# Side-chain swaps in a minibinder for RNA polymerase subunit sigma-24

The target was RNA polymerase subunit sigma-24 from Oscillochloridaceae.

Target sequence: MTALPPPSDLVRRAMEADPQALTELYKYFAPRVYRYVYMRVGDVDLAQDIQSEVFVRMLESIHTYEDRGWSISSWIYRIAQARTIDIMRGKRRRQWIDLEEEQILADGPEEALLAELEHHVLRKAMKHLCEPQQRVILLRHVYGLSIEETARQMGRNVGSVKALQHRALTRLSLLMQVELGEHTT

Starting binder: MSEELKELRKELRELMRAANIKARMLERMPDHGGSNPAAREIVEKQLDTLMKEMATILKAIRKLEA

The two are predicted to dock like this:
Amino acid sequence: MTALPPPSDLVRRAMEADPQALTELYKYFAPRVYRYVYMRVGDVDLAQDIQSEVFVRMLESIHTYEDRGWSISSWIYRIAQARTIDIMRGKRRRQWIDLEEEQILADGPEEALLAELEHHVLRKAMKHLCEPQQRVILLRHVYGLSIEETARQMGRNVGSVKALQHRALTRLSLLMQVELGEHTT
Amino acid sequence: MSEELKELRKELRELMRAANIKARMLERMPDHGGSNPAAREIVEKQLDTLMKEMATILKAIRKLEA
Repeated sequence: MTALPPPSDLVRRAMEADPQALTELYKYFAPRVYRYVYMRVGDVDLAQDIQSEVFVRMLESIHTYEDRGWSISSWIYRIAQARTIDIMRGKRRRQWIDLEEEQILADGPEEALLAELEHHVLRKAMKHLCEPQQRVILLRHVYGLSIEETARQMGRNVGSVKALQHRALTRLSLLMQVELGEHTT
Repeated sequence: MSEELKELRKELRELMRAANIKARMLERMPDHGGSNPAAREIVEKQLDTLMKEMATILKAIRKLEA
């Protein structure tokens, strides 16, 4: 994920309901929010519903955003987290939802099918990580927070997050090899 | 909350759901050189239109809440 985060001027114009700024902000964050929510809930339709609610809430409250130590990315993440938790409320929803593995959506061009397969494979591998490892991958690589933002979200120092991230990525790499069936020569 | 405000919020949610569908369509389309750039442009324009409509509704909501 190589897109640059929204600049301060874009955020300011979005707070004033400038349609162009809102469009640019939405285009940047919509896929990030969807990926995060999907990794948590594992159901395409539910993830789309939660994504919609996140952005409605964001639109309704962005004019109140203040940079008091939380970037716009972190602020939107917290909305996404809160809405996901509210929907998943209940004992079984404190963990990753173990719904029947969603059917791979096979409609559309081959490129879209490959992207759906990659999300599915990643989610399966993520289930085998411990909770802190899952969180660092979700924040750093699924949603796309900086190392400093991730440290603040997790209540850890930057060094601890870097070490956790390294272990999580190493383990995830091995798990992805097994899921793709490439661990034998 | 007034009935007008409730109707505006309902409309905002419906438009957002439509926008999310268009955004997912764009994620499944190659940016260029791949398949159908005219189809991608149509979907991008549809999304832009939806965002303009939502901005209008948002401004109306803020005026009612002021």

Every complex described here was modeled, so both structures and binding outcomes are predictions rather than measurements.

## Arg9Asn and Arg17Lys

With Arg9Asn and Arg17Lys, predicted binding was about unchanged from the starting design, which stayed the baseline. Both swaps removed salt bridges from the binder's first helix: Arg9 had paired with target Glu60, and Arg17 with target Asp49. Neither pairing appeared essential.

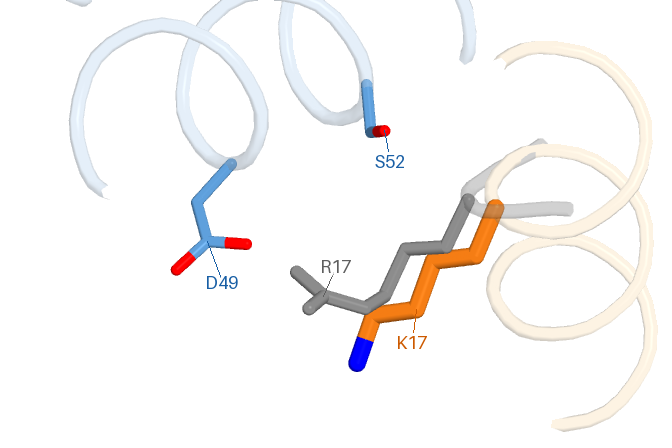
Arg17Lys, with the old side chain in gray, the new one in orange, and target Asp49 and Ser52 in blue. In every panel, a dashed line is a polar contact in that particular model; only those that persist from model to model count as bonds in the text.

## Leu47Val, Asp48Glu and Ala55Glu

The Leu47Val, Asp48Glu and Ala55Glu mutant was predicted to bind much like the baseline. On the binder's second helix, position 47 moved from target Lys27 to Thr23 and Tyr26, Glu48 settled against Thr23, and position 55 traded Pro19 for Leu22. Binder Glu44 gained a salt bridge to target Lys27, but binder Lys59 and Arg62 lost contacts, so the effects may have canceled.

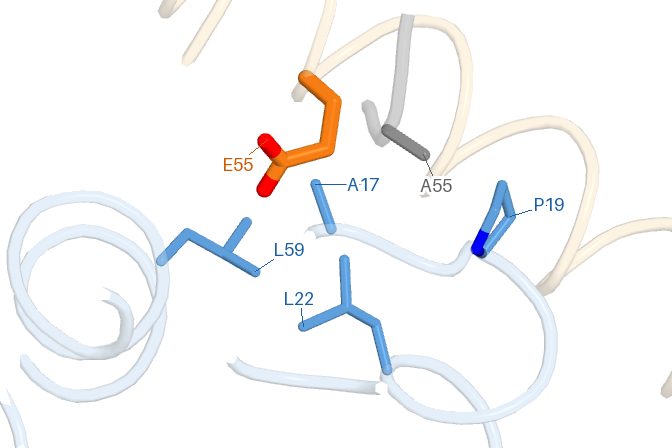
Ala55Glu beside target Ala17, Pro19, Leu22 and Leu59.

## Asn20Ser and Arg62Phe

Swapping in Asn20Ser and Arg62Phe brought no real change in computed binding. Binder Asn20 had hydrogen-bonded to target Tyr26 and Ser52; serine kept the Ser52 bond and found Gln48. Near the binder's C-terminus, Phe62 still leaned on target His63 but could not donate arginine's hydrogen bond to the Met15 backbone.

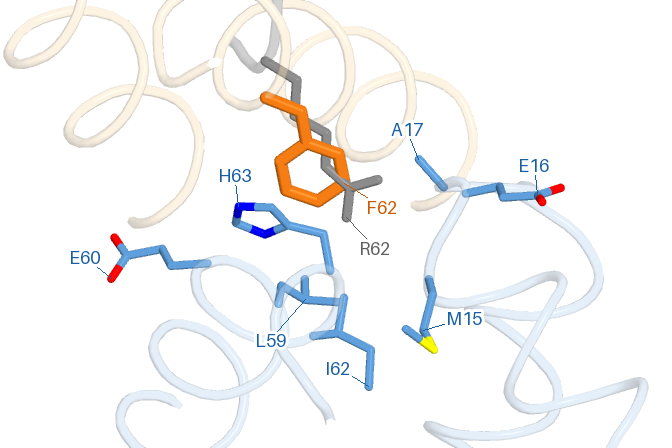
Arg62Phe with target Met15, Ile62 and His63.

## Asn20Ala, Arg24Glu and Leu58Trp

For Asn20Ala, Arg24Glu and Leu58Trp, predicted binding was sharply down. The mutant could not be placed reliably on the target, leaving the cause uncertain. Alanine removed a hydrogen-bonding side chain, glutamate reversed a charge beside target Tyr34 and Gln48, and tryptophan may have been too bulky against target Leu59.

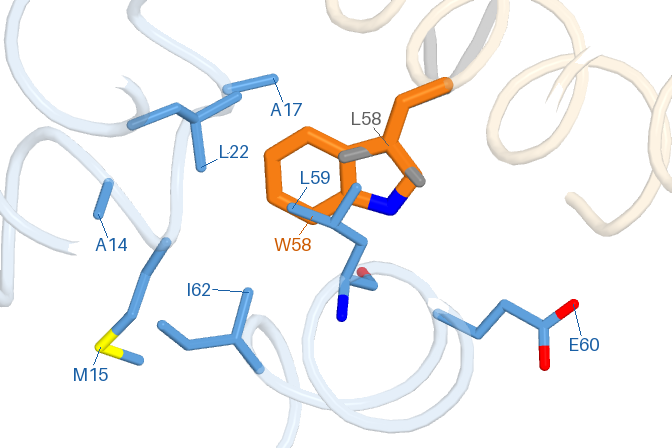
Leu58Trp laid onto the earlier design's pose, near target Leu22, Leu59 and Ile62.

## Met16His and Asn20Tyr

Met16His and Asn20Tyr greatly reduced predicted affinity, and no trustworthy arrangement emerged. Binder Met16 had nestled among target Tyr26, Ser52, Phe55, Val56 and Leu59. A polar histidine would plausibly suit that mostly greasy patch poorly, and a large tyrosine one helical turn away may have added crowding.

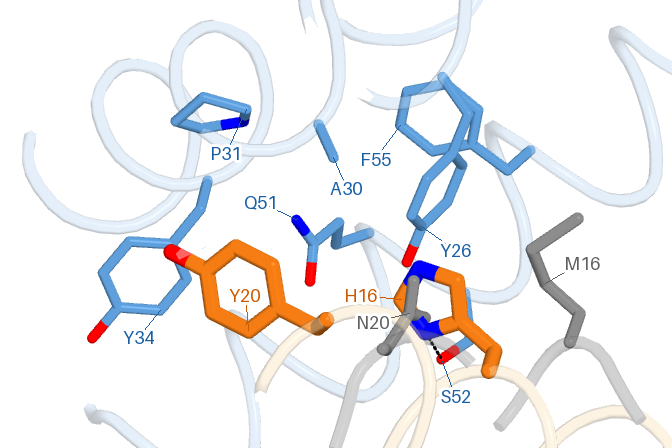
Met16His and Asn20Tyr with target Tyr26, Gln51, Ser52 and Phe55.

## Glu44Asp, Ala55Ser and Arg62Trp

Computationally, the binder carrying Glu44Asp, Ala55Ser and Arg62Trp bound more favorably than the baseline, and it became the new baseline. Binder Asp44 formed a salt bridge with target Lys27, where glutamate had lacked a steady partner. Ser55 stayed against target Pro19 and added a hydrogen bond to the Ala17 backbone.

Binder Trp62 spread across target Met15, Glu16, Ala17, Ile62 and His63, hydrogen-bonding to His63 and the Glu60 backbone. Its broad ring seemed well matched to this site, though all three swaps gained contacts and none can take sole credit.

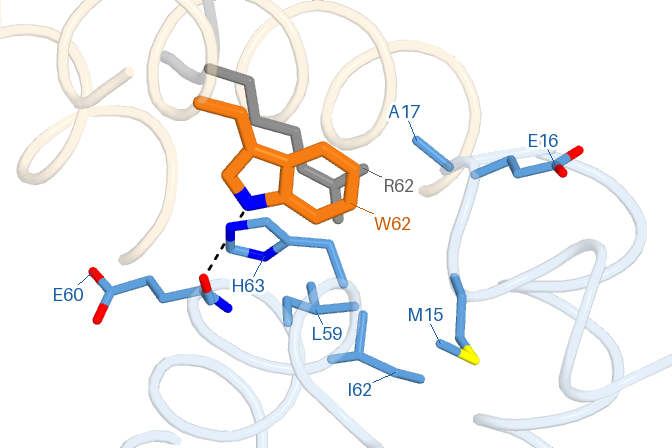
Arg62Trp among target Met15, Glu16, Ala17, Glu60, Ile62 and His63.

## Arg24Val, Pro30Leu and Lys52Met

With Arg24Val, Pro30Leu and Lys52Met, predicted binding deteriorated badly. Binder position 24 gave up target Gln48 and only grazed Gln51, loop position 30 lost faint contacts with target Pro109 and Glu111, and position 52 stayed against target Pro19. These modest changes did not explain so large a drop.

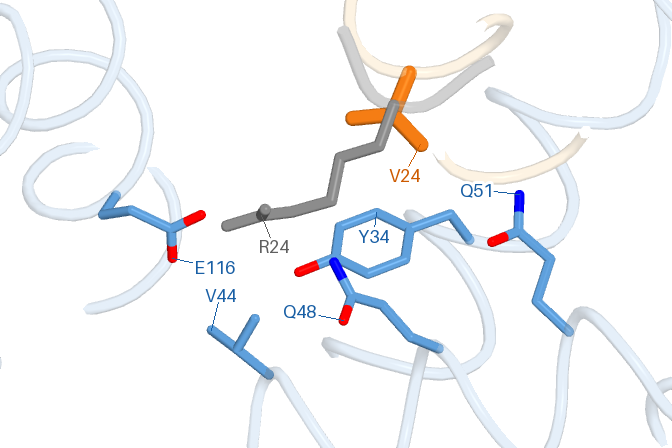
Arg24Val near target Tyr34, Gln48 and Gln51.

## Met16Phe and Asn20Ser

The Met16Phe and Asn20Ser mutant was a far weaker predicted binder than the baseline. Binder Phe16 kept target Tyr26 and Phe55 but lost Val56 and Leu59, while Ser20 held Tyr26 only through a backbone hydrogen bond. Because serine had been tolerated earlier, albeit in another background, the likelier problem was a rigid ring replacing flexible methionine.

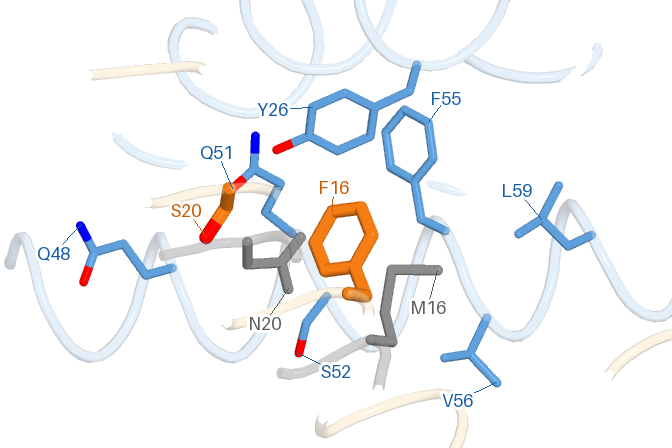
Met16Phe and Asn20Ser with target Tyr26, Ser52, Phe55, Val56 and Leu59.

## Arg9Asn and Met51Asn

Introducing Arg9Asn and Met51Asn brought a steep decline in computed binding, with no dependable model of the complex. Arg9Asn had seemed harmless before, which cast suspicion on position 51. There, methionine had lain against target Leu22, Thr23 and Tyr26, a surface that short, polar asparagine would probably cover poorly.

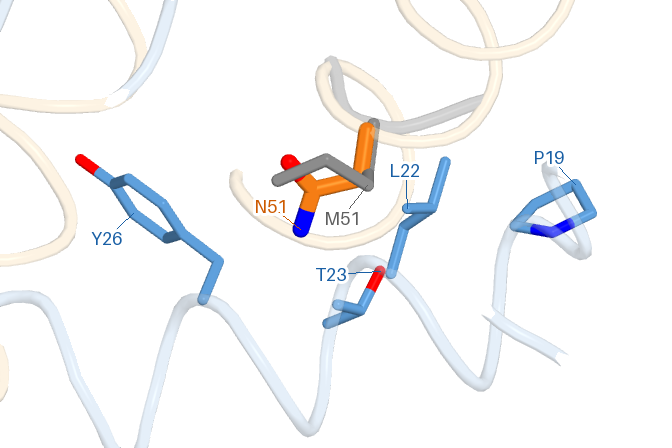
Met51Asn laid onto the earlier design's pose, beside target Leu22, Thr23 and Tyr26.

## Ala23His and Asp31Arg

For Ala23His and Asp31Arg, predicted binding was up, and both swaps joined the baseline. Binder His23 rested on target Tyr26 as alanine had, perhaps offering the ring more surface. In the binder's loop, Asp31 had lacked a lasting partner, whereas Arg31 brushed target Glu111. A positive charge might suit that acidic neighbor, but the contacts alone did not settle the cause.

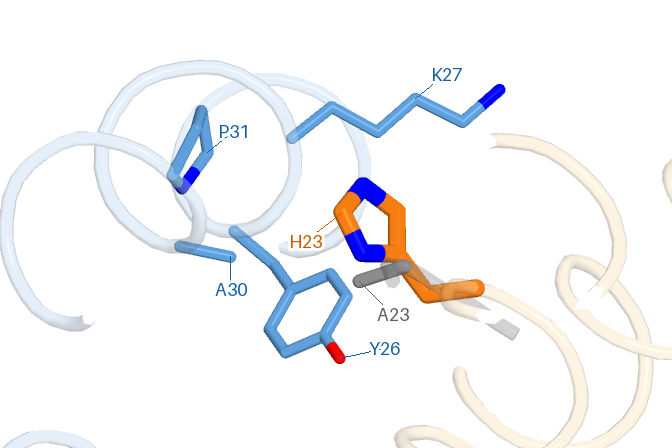
Ala23His beside target Tyr26, Lys27, Ala30 and Pro31.

## Lys10Arg and His23Ala

Lys10Arg and His23Ala reduced predicted affinity. Binder position 10 made no sustained target contact with either side chain, and Ala23 still met target Tyr26. The result supported a benefit from histidine's larger ring, although an indirect effect of Lys10Arg could not be excluded.

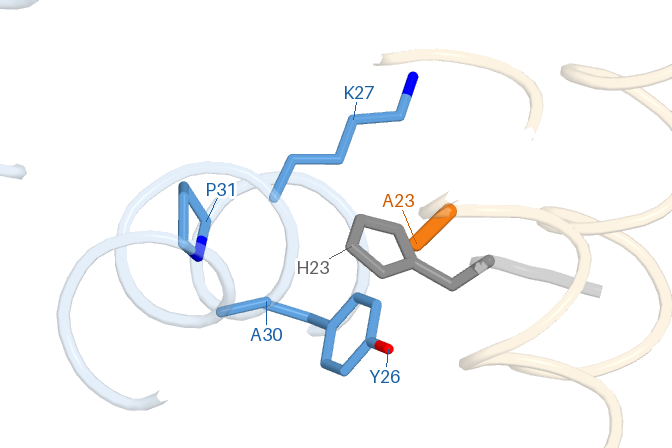
His23Ala beside target Tyr26, Lys27, Ala30 and Pro31.

## Arg17Lys and Asn20Asp

Computationally, the binder carrying Arg17Lys and Asn20Asp bound comparably to the baseline. Binder position 17 only skimmed target Ser52 either way. Asp20, nearly the same shape as asparagine, preserved the hydrogen bonds to target Tyr26 and Ser52, which probably made its charge tolerable.

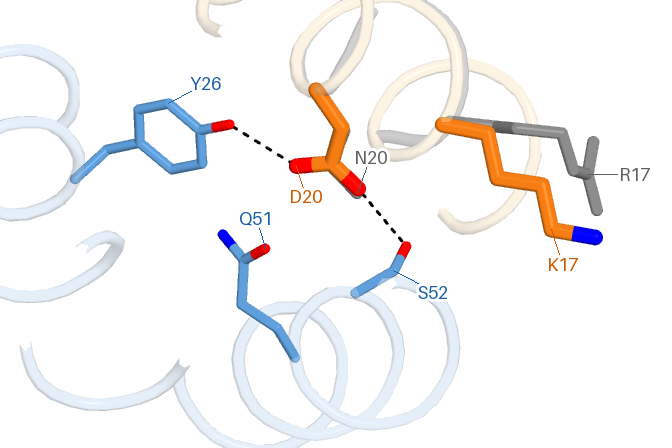
Asn20Asp and Arg17Lys with target Tyr26, Gln51 and Ser52.

## Arg9Lys, Arg17Lys and His32Ser

With Arg9Lys, Arg17Lys and His32Ser, predicted binding held about level. Binder Lys9 touched target Glu60 without arginine's salt bridge, but binder Arg13 picked up that pairing, possibly compensating. Position 17 remained marginal, and loop position 32 had no regular partner before or after.

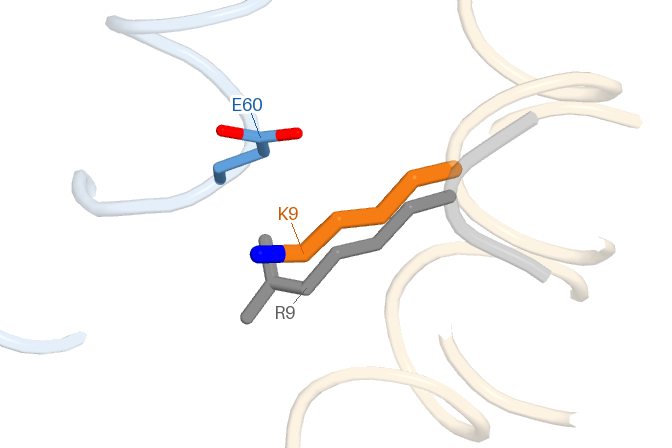
Arg9Lys next to target Glu60.

## Arg28Tyr and Trp62Thr

The Arg28Tyr and Trp62Thr mutant was predicted to bind far more weakly than the baseline. Binder Tyr28 lay against target Pro109 and Ala112 but forfeited arginine's salt bridge to Asp107. The small Thr62 lost tryptophan's whole network around target Met15 and His63. That looked like the greater loss, though both swaps may have contributed.

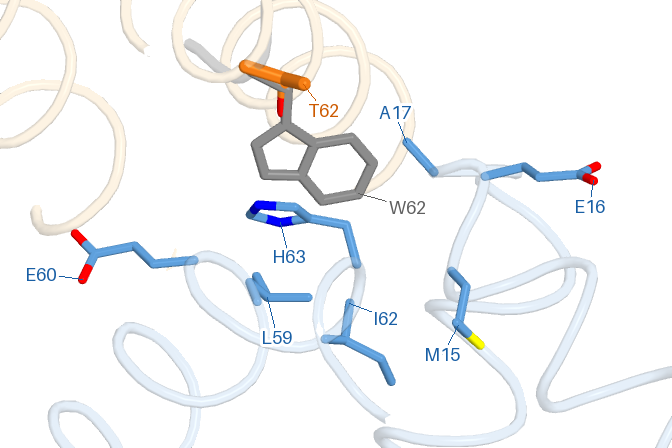
Trp62Thr among target Met15, Glu16, Ala17, Ile62 and His63.

## Asn20Leu, Asp44Leu and Glu65Pro

Making the Asn20Leu, Asp44Leu and Glu65Pro swaps produced a large decline in modeled binding. Binder Leu20 fitted against target Tyr26, Gln51 and Ser52, but its only hydrogen bond was a backbone one to Tyr26. Leu44 abandoned the salt bridge to target Lys27. Pro65 lost a glancing contact with target His63 and may also have frayed the helix end.

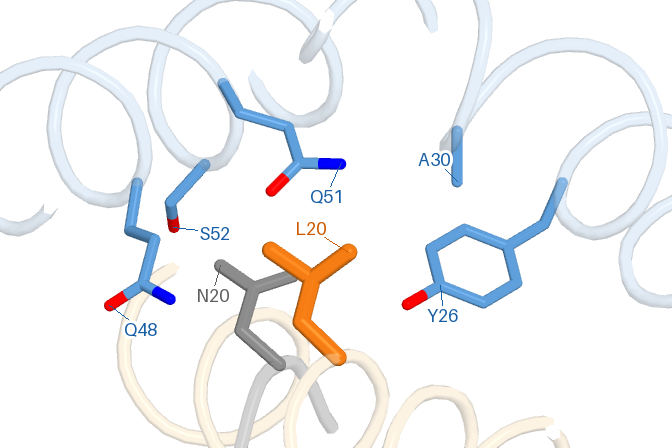
Asn20Leu with target Tyr26, Gln51 and Ser52.

## Leu47Tyr and Met51Leu

For Leu47Tyr and Met51Leu, predicted binding was far down. Binder Tyr47 stayed peripheral, while Leu51 lost target Leu22 and shifted toward Lys27. Binder Lys52 also came away from target Pro19, and binder Asn20 rearranged its contacts. Branched leucine may have lacked methionine's reach, as asparagine would have too.

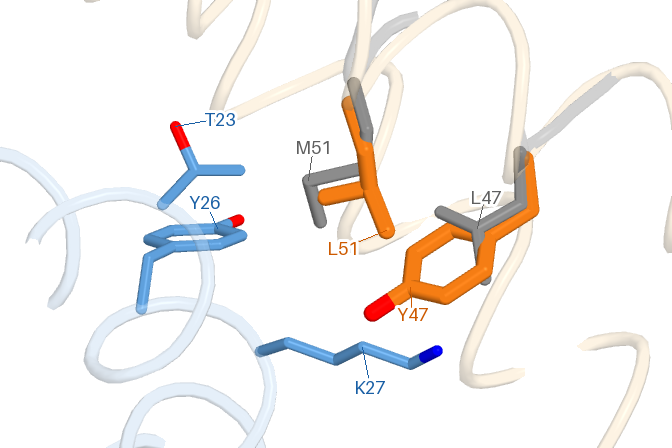
Met51Leu and Leu47Tyr, with the old binder laid onto the new pose, near target Thr23, Tyr26 and Lys27.

## Leu12Ile, Arg17Leu and Leu58Asp

Leu12Ile, Arg17Leu and Leu58Asp severely reduced predicted affinity, leaving the binder's placement unresolved. Binder Leu12 had touched target Glu60, and Arg17 had hardly engaged. Binder Leu58 had sat against target Leu59, so putting a charge on that hydrophobic contact was a plausible, unproven cause.

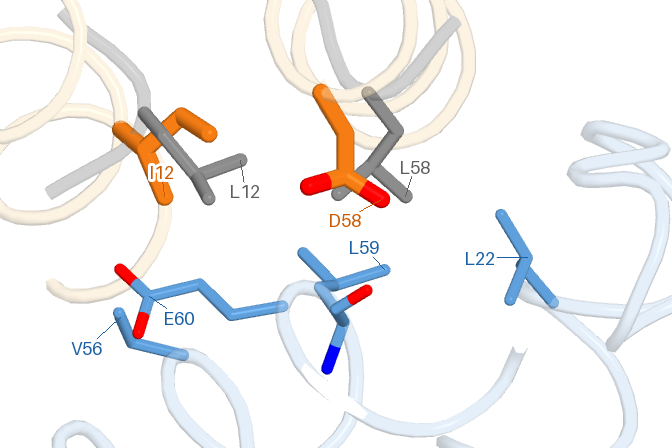
Leu58Asp and Leu12Ile with target Leu22, Val56, Leu59 and Glu60.

## The final design and what the target wants

The best design carried Ala23His, Asp31Arg, Glu44Asp, Ala55Ser and Arg62Trp. It was predicted to bind far better than the start, with a confidently modeled interface.

Final binder: MSEELKELRKELRELMRAANIKHRMLERMPRHGGSNPAAREIVDKQLDTLMKEMSTILKAIWKLEA

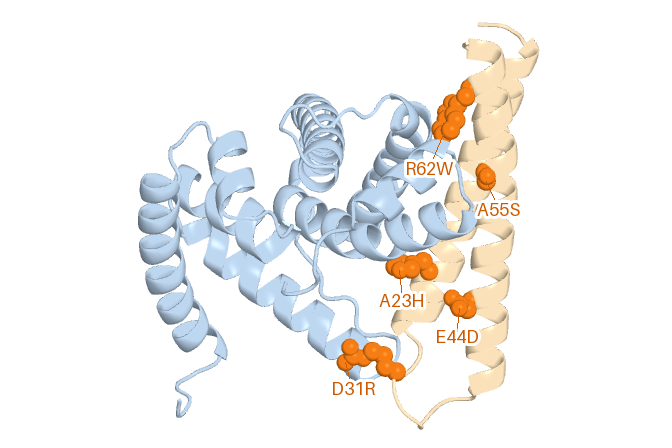
The final complex, with the target in pale blue, the binder in pale orange and the changed side chains as orange spheres.

Because swaps came in groups, the preferences at single positions are inferences. The predictions favored a hydrophobic center, with flexible methionines at binder positions 16 and 51 and leucine at 58, covering target Leu22, Tyr26, Phe55, Val56 and Leu59. Beside it, they favored histidine at binder position 23 against target Tyr26, and a small polar residue at 20 able to hydrogen-bond to target Ser52.

Toward the edges, they favored binder Trp62 against target His63, Ser55 bonded to the target's Ala17 backbone, and salt bridges from binder Asp44 and Arg28 to target Lys27 and Asp107. Binder positions 9 and 17 tolerated other polar residues.

The predictions argued against rings at binder position 16, shorter side chains at 51, bulk or charge at 58, nonpolar or aromatic residues at 20, and a small residue at 62. Both mutants that replaced binder Arg24 also fared poorly, so keeping it looked safer.